A minibinder against an immunity 53 family protein

The surface this binder covers is a set of strands and adjoining loops on an immunity 53 family protein from Chitinophagaceae. Aromatic and aliphatic side chains lie exposed there, with acidic ones around them. The binder has 71 residues and meets this surface with its second and third helices. All structures and binding effects described here are computed, and none is measured.

The target sequence, which may be one domain of the protein: MISWIEQWFFENCDGYWEHENSISIQTSDNPGWIVEIDLSNTQLQDLSIPYSVIEISDRDWIGYSVVNKKFTGVGDIFKLEKIIELFKTLVDKYTGFQ

The starting binder: NHLTEKEKSEIAMSALTAIVRARADDPERAVQEASDVLNGSGLTTDNQFRLFRKFARMLKKAVEALRAANQ

Predicted complex (target, then binder):
């Protein structure tokens, strides 16, 4: 998954896009992870997905949304790679060509 | 700061509770309305998803209760 997100970022770089767009990964107080990916001027910029959560327990859960040209993924401390994988699934589904 | 994180959370949670009560018969619409509330809340991302997890648990119970009443 790390190589995949590196390649996705590379493919969006055009000398302009990367100066106004970012990927952030932070820990949360829950505890867990928050992954935010700016989708402005990407093939996903018009995607809108309301909040979604799958919760098996307080220690096993993942959620995401796509709102205002931003992917937000959240999850427990063992979900960092799963959040990136979820984003890859969205990219594959809604672009399918790159 | 005019509103604290706690005050924003209380306002958002009150709205989410009202949505569950009004929309248990249309869960997809309930989720969209809750998403709109949280997006406009000014809460941190962590607190938005903390409240959404609570909303989702409440909505699941309300939907199950409605289905049982209709059998």

At the outset, the binder's helix 2 lies against the target's P50, Y51 and V67, while helix 3 crosses the strands and reaches the target's E55 and D58. Each step makes one or two substitutions in the running best, initially the starting binder, and is compared with it.

1. What happens with R50E+F52K, both in helix 3? Predicted binding is much weaker, and the variant cannot be placed reliably on the target. The binder's F52 rests on the target's Y51, S52 and V53, while R50 only grazes its D29 and N30. Lysine puts a charge where a ring was, and glutamate may be repelled by D29. Either could contribute, and the pair is dropped.

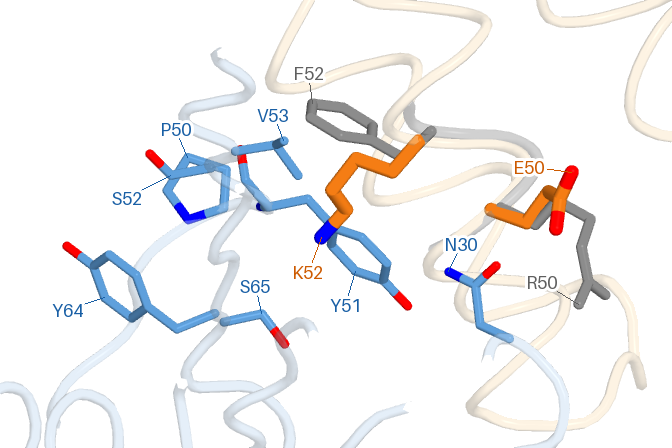
F52K and R50E overlaid on the earlier pose near the target's N30, Y51, S52 and V53, with old side chains gray, new ones orange and target residues blue. Here and below, any dashes link polar atoms that lie close in one sampled model; the text follows the consensus of the predictions, so the two can differ.

2. How does T45N+F52N fare? It gives a large predicted loss, with no dependable binding position. The binder's T45, in helix 3, touches the target's I34 and hydrogen-bonds to its E36. Asparagine lacks threonine's methyl group, and at position 52 it offers a small polar amide in place of a broad nonpolar face. Both changes plausibly cost packing, in unknown shares.

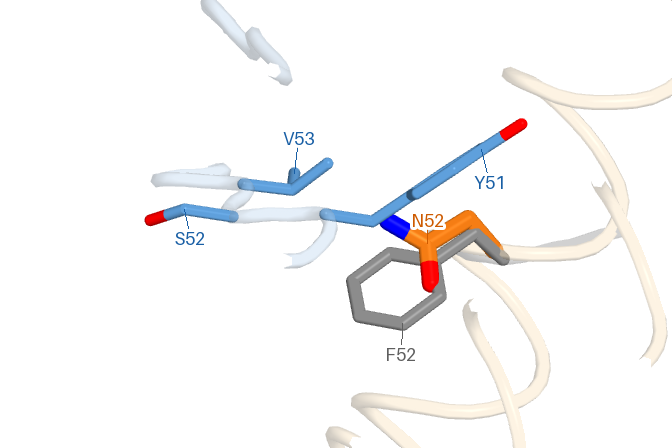
F52N overlaid on the earlier pose beside the target's Y51, S52 and V53.

3. What does R57E do on its own? It is expected to reduce affinity. The binder's R57, in helix 3, forms a salt bridge with the target's E55, whereas glutamate finds no lasting partner. Reversing the charge probably trades attraction for repulsion, so arginine stays.

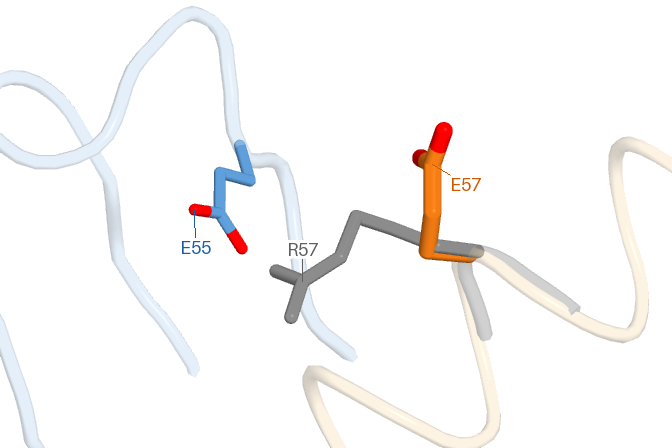
R57E beside the target's E55.

4. And N39A+R53Q? The variant is predicted to bind far more weakly, and its placement is uncertain. The binder's N39, in helix 2, touches the target's V67. R53, in helix 3, lays its long chain over the target's V53 and W61 and forms salt bridges with E55 and D58. Neutral glutamine cannot make salt bridges, a likely cost, though shortening position 39 may matter too.

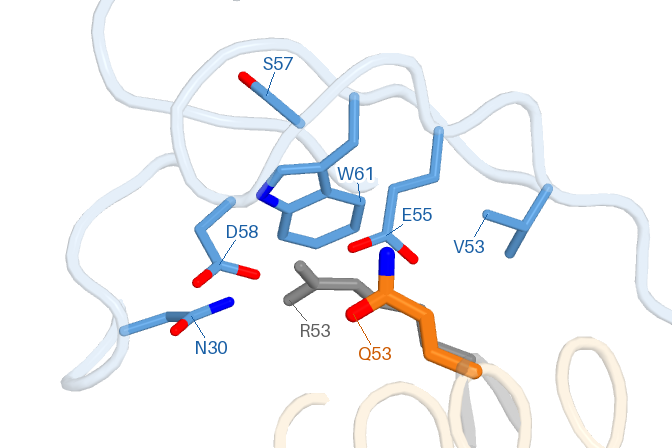
R53Q overlaid on the earlier pose among the target's V53, E55, D58 and W61.

5. Where does R50H lead? Predicted binding is essentially unchanged. Arginine only brushes the target's D29 and N30, and histidine keeps no steady contact, so this position seems to contribute little. The starting binder remains the running best.

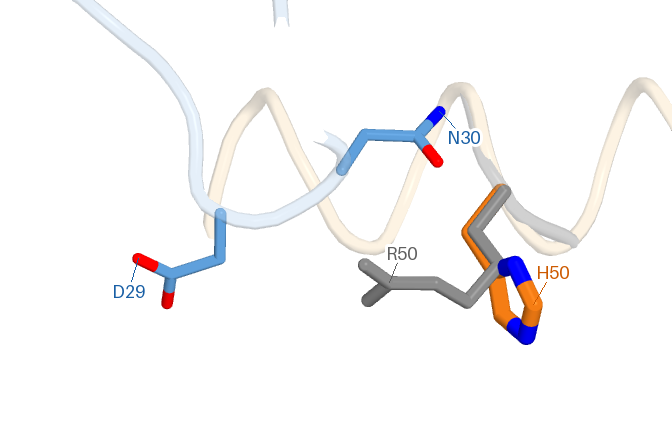
R50H near the target's D29 and N30.

6. What about D46Y, in helix 3? The result is a predicted loss. The binder's D46 sits close to the like charge of the target's D29, and tyrosine removes that pairing while settling against D29 and N30. Both effects sound helpful, so the contacts do not explain the outcome. Aspartate is kept.

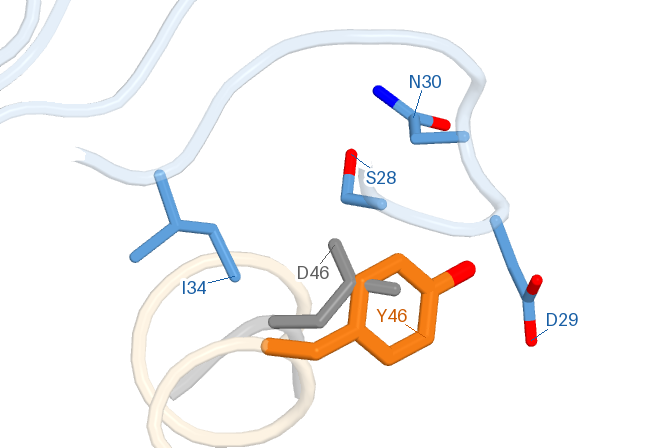
D46Y with the target's S28, D29, N30 and I34.

7. How does the binder respond to L38Y+F49R? Predicted binding falls sharply, and no reliable arrangement emerges. The binder's L38, in helix 2, leans on the target's Y51. F49, in helix 3, nestles among the target's Y51, V53, G63, Y64 and V74. Burying arginine in that largely nonpolar hollow is probably costly, and tyrosine may crowd position 38, but neither is tested alone.

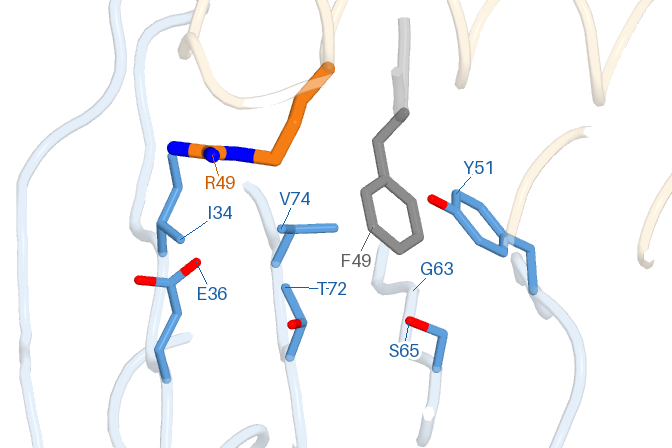
F49R overlaid on the earlier pose near the target's Y51, G63, S65 and V74.

8. What follows from T45S+F49L? This pair is expected to reduce affinity greatly, and the position of the binder is left in doubt. Serine retains a hydroxyl that could serve the target's E36 but has no methyl to offer I34. Leucine is nonpolar, yet smaller than phenylalanine and not flat. Even similar side chains may leave gaps, though the loss cannot be assigned to either.

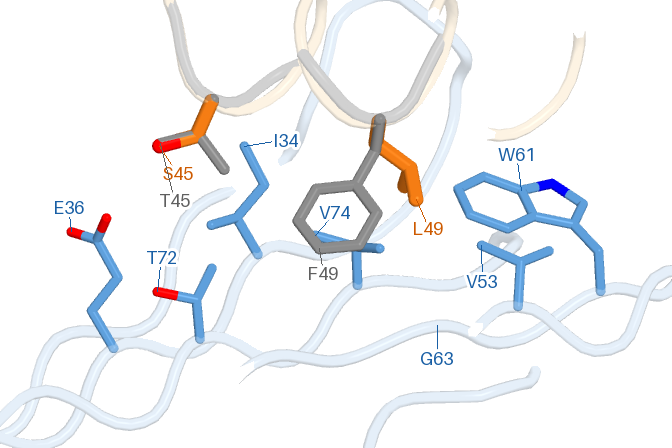
F49L and T45S overlaid on the earlier pose with the target's I34, E36, V53 and V74.

9. What is the effect of S35E+R53E? It is a large predicted loss, without a trustworthy model of the complex. The binder's S35, in helix 2, fits against the target's P50 and Y51 and hydrogen-bonds to the backbone of Y51. Glutamate may be too long for that spot, and at position 53 it would face the target's acidic E55 and D58.

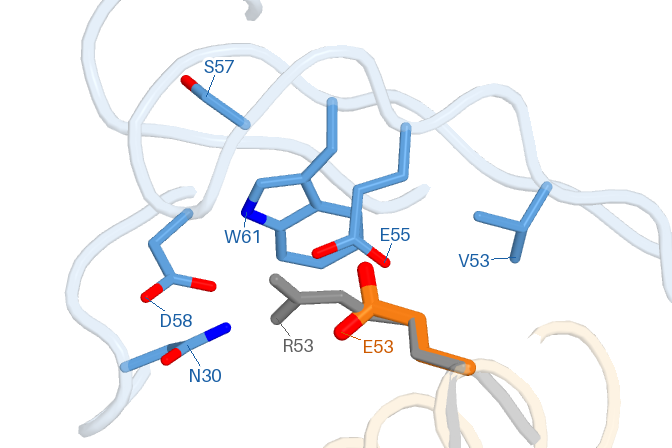
R53E overlaid on the earlier pose among the target's V53, E55, D58 and W61.

10. What comes of F49Y alone? Predicted binding is weaker. The ring keeps the same target neighbours, and the new hydroxyl brings hydrogen bonds to the target's S65 and to the backbone of Y64 and S65. These bonds may not repay the cost of stripping water from a polar group, so phenylalanine stays.

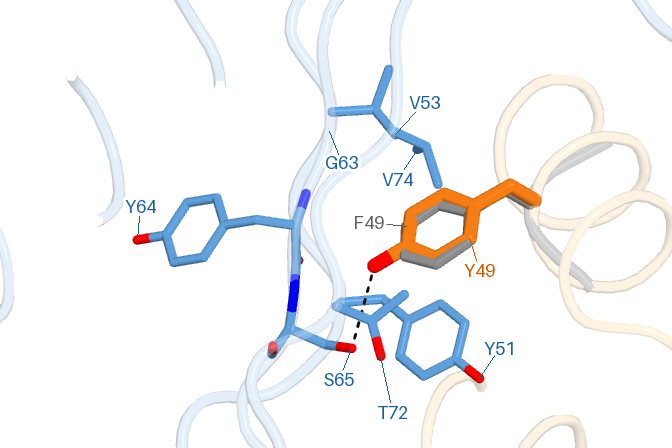
F49Y among the target's Y51, V53, G63, Y64, S65 and V74.

11. How about S35R+R50H? The variant is predicted to bind much more weakly and has no well-defined placement. Because R50H alone makes little difference in step 5, suspicion falls on S35R. A long, charged arginine probably cannot fit where serine approaches the backbone of the target's Y51.

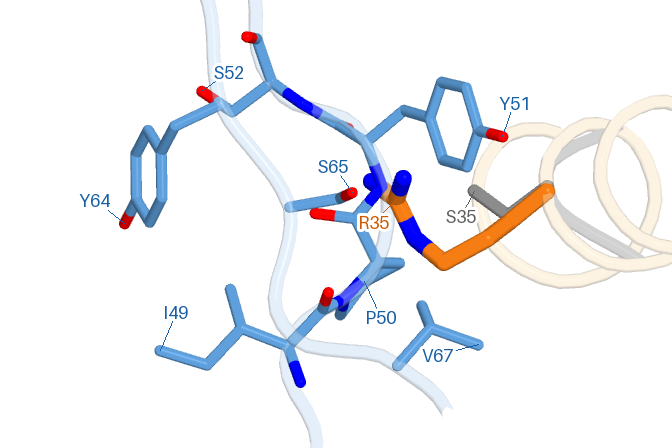
S35R overlaid on the earlier pose near the target's P50, Y51, S52 and V67.

12. What does R50K+R57E bring? It is expected to reduce affinity. Lysine just skims the target's N30, and glutamate again gives up the salt bridge to the target's E55. The outcome resembles that of R57E alone, which suggests that position 57 accounts for it.

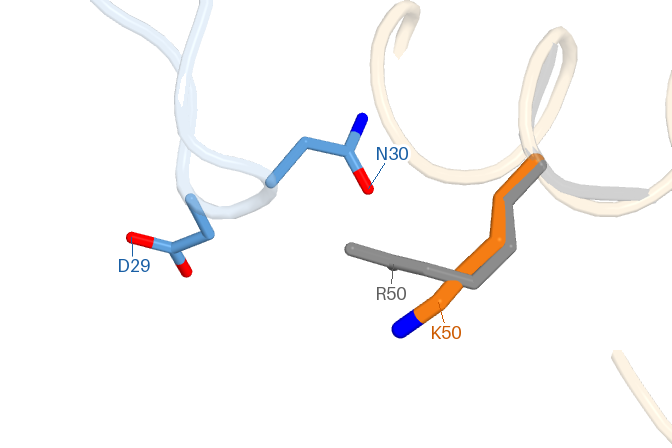
R50K near the target's D29 and N30.

13. What happens with N39V? Predicted binding is stronger. Asparagine at this helix 2 position touches the target's V67, and valine keeps that contact while also reaching Y51. A compact nonpolar side chain probably suits these neighbours better than an amide does. The N39V variant becomes the running best.

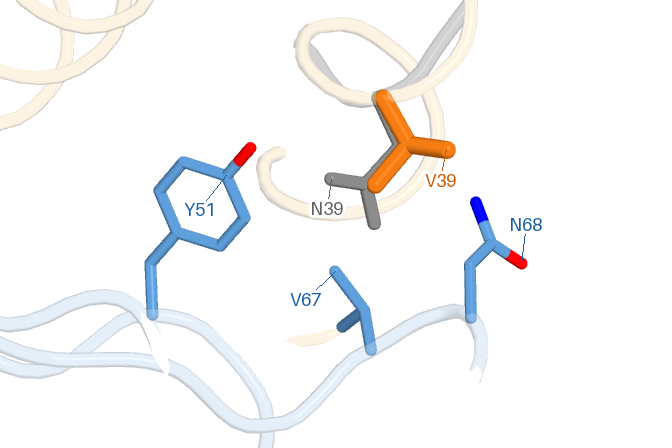
N39V with the target's Y51, V67 and N68.

14. And what of S35V? It produces a large predicted loss, and the binder can no longer be positioned with confidence. Valine has no hydroxyl to bond with the backbone of the target's Y51, and its branch needs more room beside P50. As a lone substitution, it points directly to serine's small size, its hydrogen bond, or both.

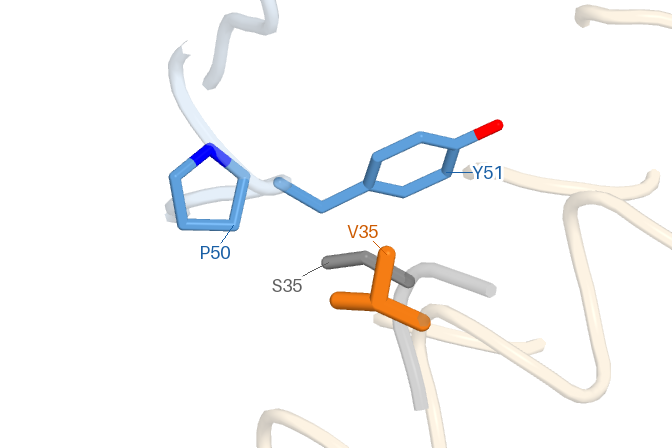
S35V beside the target's P50 and Y51.

15. How does F49L+R50K turn out? Predicted binding is far weaker, with no dependable placement. In the running best, the binder's R50 now hydrogen-bonds to the target's N30, so lysine could cost something. Still, R50K adds no evident harm in step 12, and F49L figures in the large predicted loss of step 8. Leucine underfilling the hollow around the target's V74 is the likelier cause.

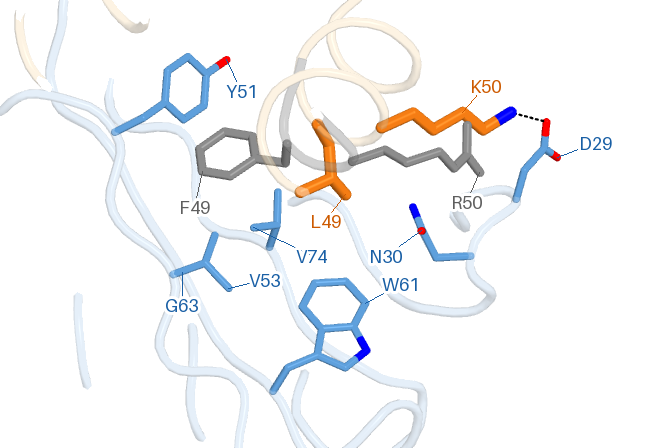
F49L and R50K with the target's D29, N30, Y51, V53 and V74.

16. What do we get from S35M+F52L? Affinity is expected to drop steeply, and the modelled arrangement is unreliable. Methionine, like valine, is larger than serine and lacks its hydroxyl for the backbone of the target's Y51. Leucine offers less flat surface to the target's Y51, S52 and V53 than phenylalanine does. The change at position 35 might suffice, so leucine's own effect stays unknown.

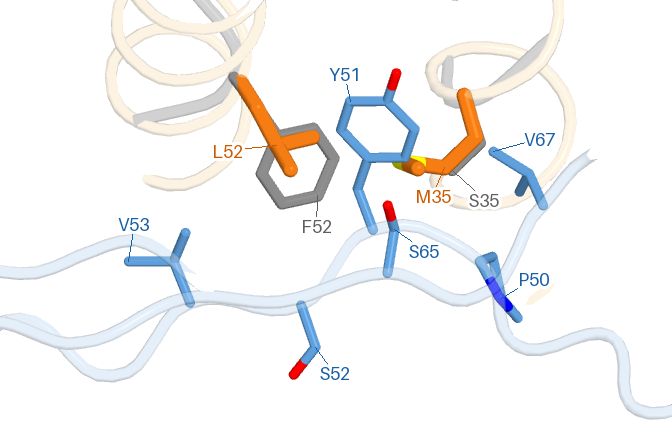
S35M and F52L overlaid on the earlier pose with the target's P50, Y51, S52 and V53.

17. What is the result of H2P+Q48R? The variant is predicted to bind more tightly. The binder's position 2, in a loop, has no steady target contact as either histidine or proline. In helix 3, Q48 hydrogen-bonds to the target's Y51, whereas R48 lies against that residue, and the binder's V39 loses its own contact with it. Arginine can pair well with an aromatic ring, but proline could also act by stiffening the binder, so the credit cannot be divided. Both substitutions enter the running best.

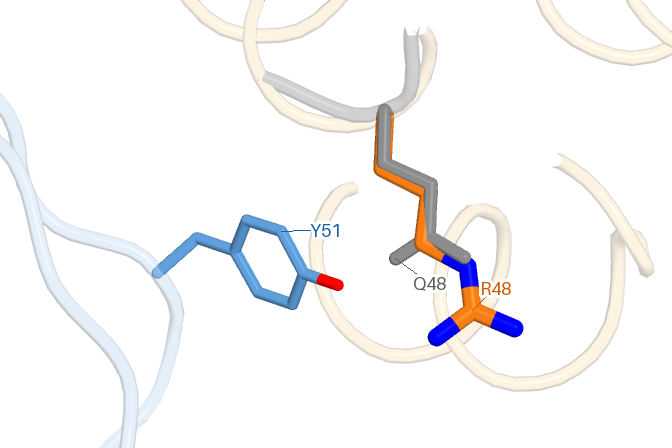
Q48R beside the target's Y51.

18. How does D46T+R53Q fare? Predicted binding is much weaker, and where the binder sits is uncertain. Threonine removes the negative charge near the target's D29, but glutamine forfeits the salt bridges to its E55 and D58. The echo of step 4 implicates R53Q, although step 6 warns that replacing D46 may carry a cost of its own.

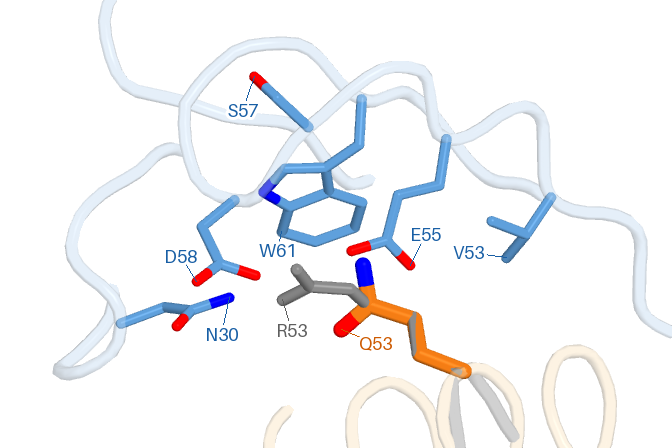
R53Q overlaid on the earlier pose near the target's V53, E55, D58 and W61.

19. What happens with S35E+F52Q? It gives a large predicted loss, with no reliable placement. Glutamate brings bulk and charge to the close approach at the target's P50 and Y51, and glutamine removes the ring that covers its Y51, S52 and V53. Either could be responsible, and the running best stands.

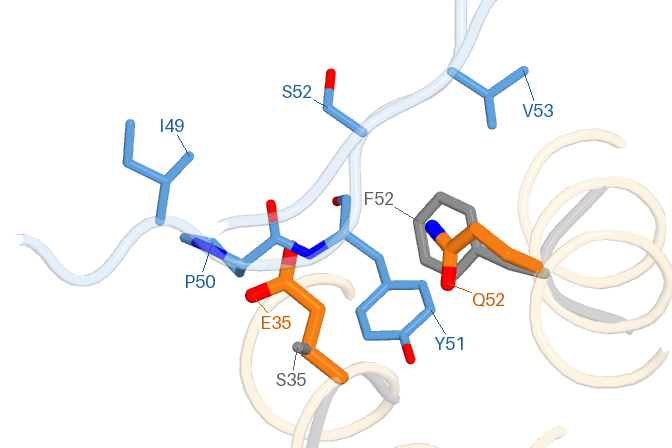
F52Q and S35E overlaid on the earlier pose with the target's P50, Y51, S52 and V53.

The best design overall carries H2P+N39V+Q48R. It is predicted to bind far more tightly than the starting binder, and its interface is modelled with confidence.

Its sequence: NPLTEKEKSEIAMSALTAIVRARADDPERAVQEASDVLVGSGLTTDNRFRLFRKFARMLKKAVEALRAANQ

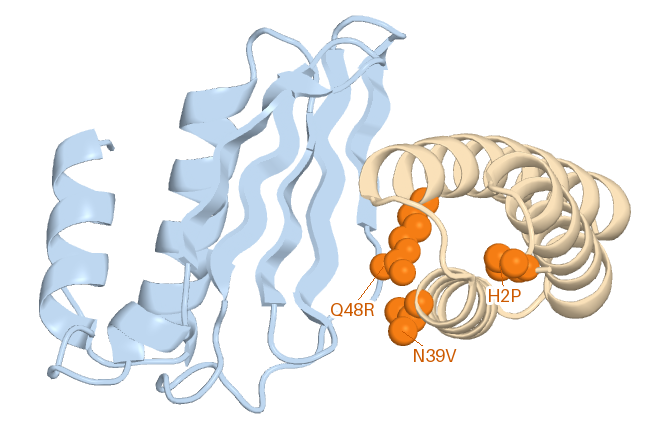
The whole final complex, with the target pale blue, the binder pale orange and the side chains that differ from the start as orange spheres.

So what does this target want from a binder? The predictions favor close packing around the target's Y51, which the binder surrounds with S35, L38, R48, F49 and F52. Position 35 does best as a small serine that bonds to the target's backbone, and position 49 as a phenylalanine filling the hollow by the target's G63, Y64 and V74. Position 39 prefers nonpolar valine to asparagine against the target's V67. The predictions also support keeping the binder's F52 and T45 and adopting R48, although these are only ever changed in pairs.

Toward the target's E55 and D58, the predictions favor positive charge from the binder's R53 and R57, with direct evidence for R57 and evidence from paired substitutions for R53. Position 50 appears more tolerant. They argue against larger side chains at 35, smaller or more polar ones at 49, and loss of positive charge at 53 or 57. They also disfavor tyrosine at 46 and 49, where added contacts come with weaker predicted binding.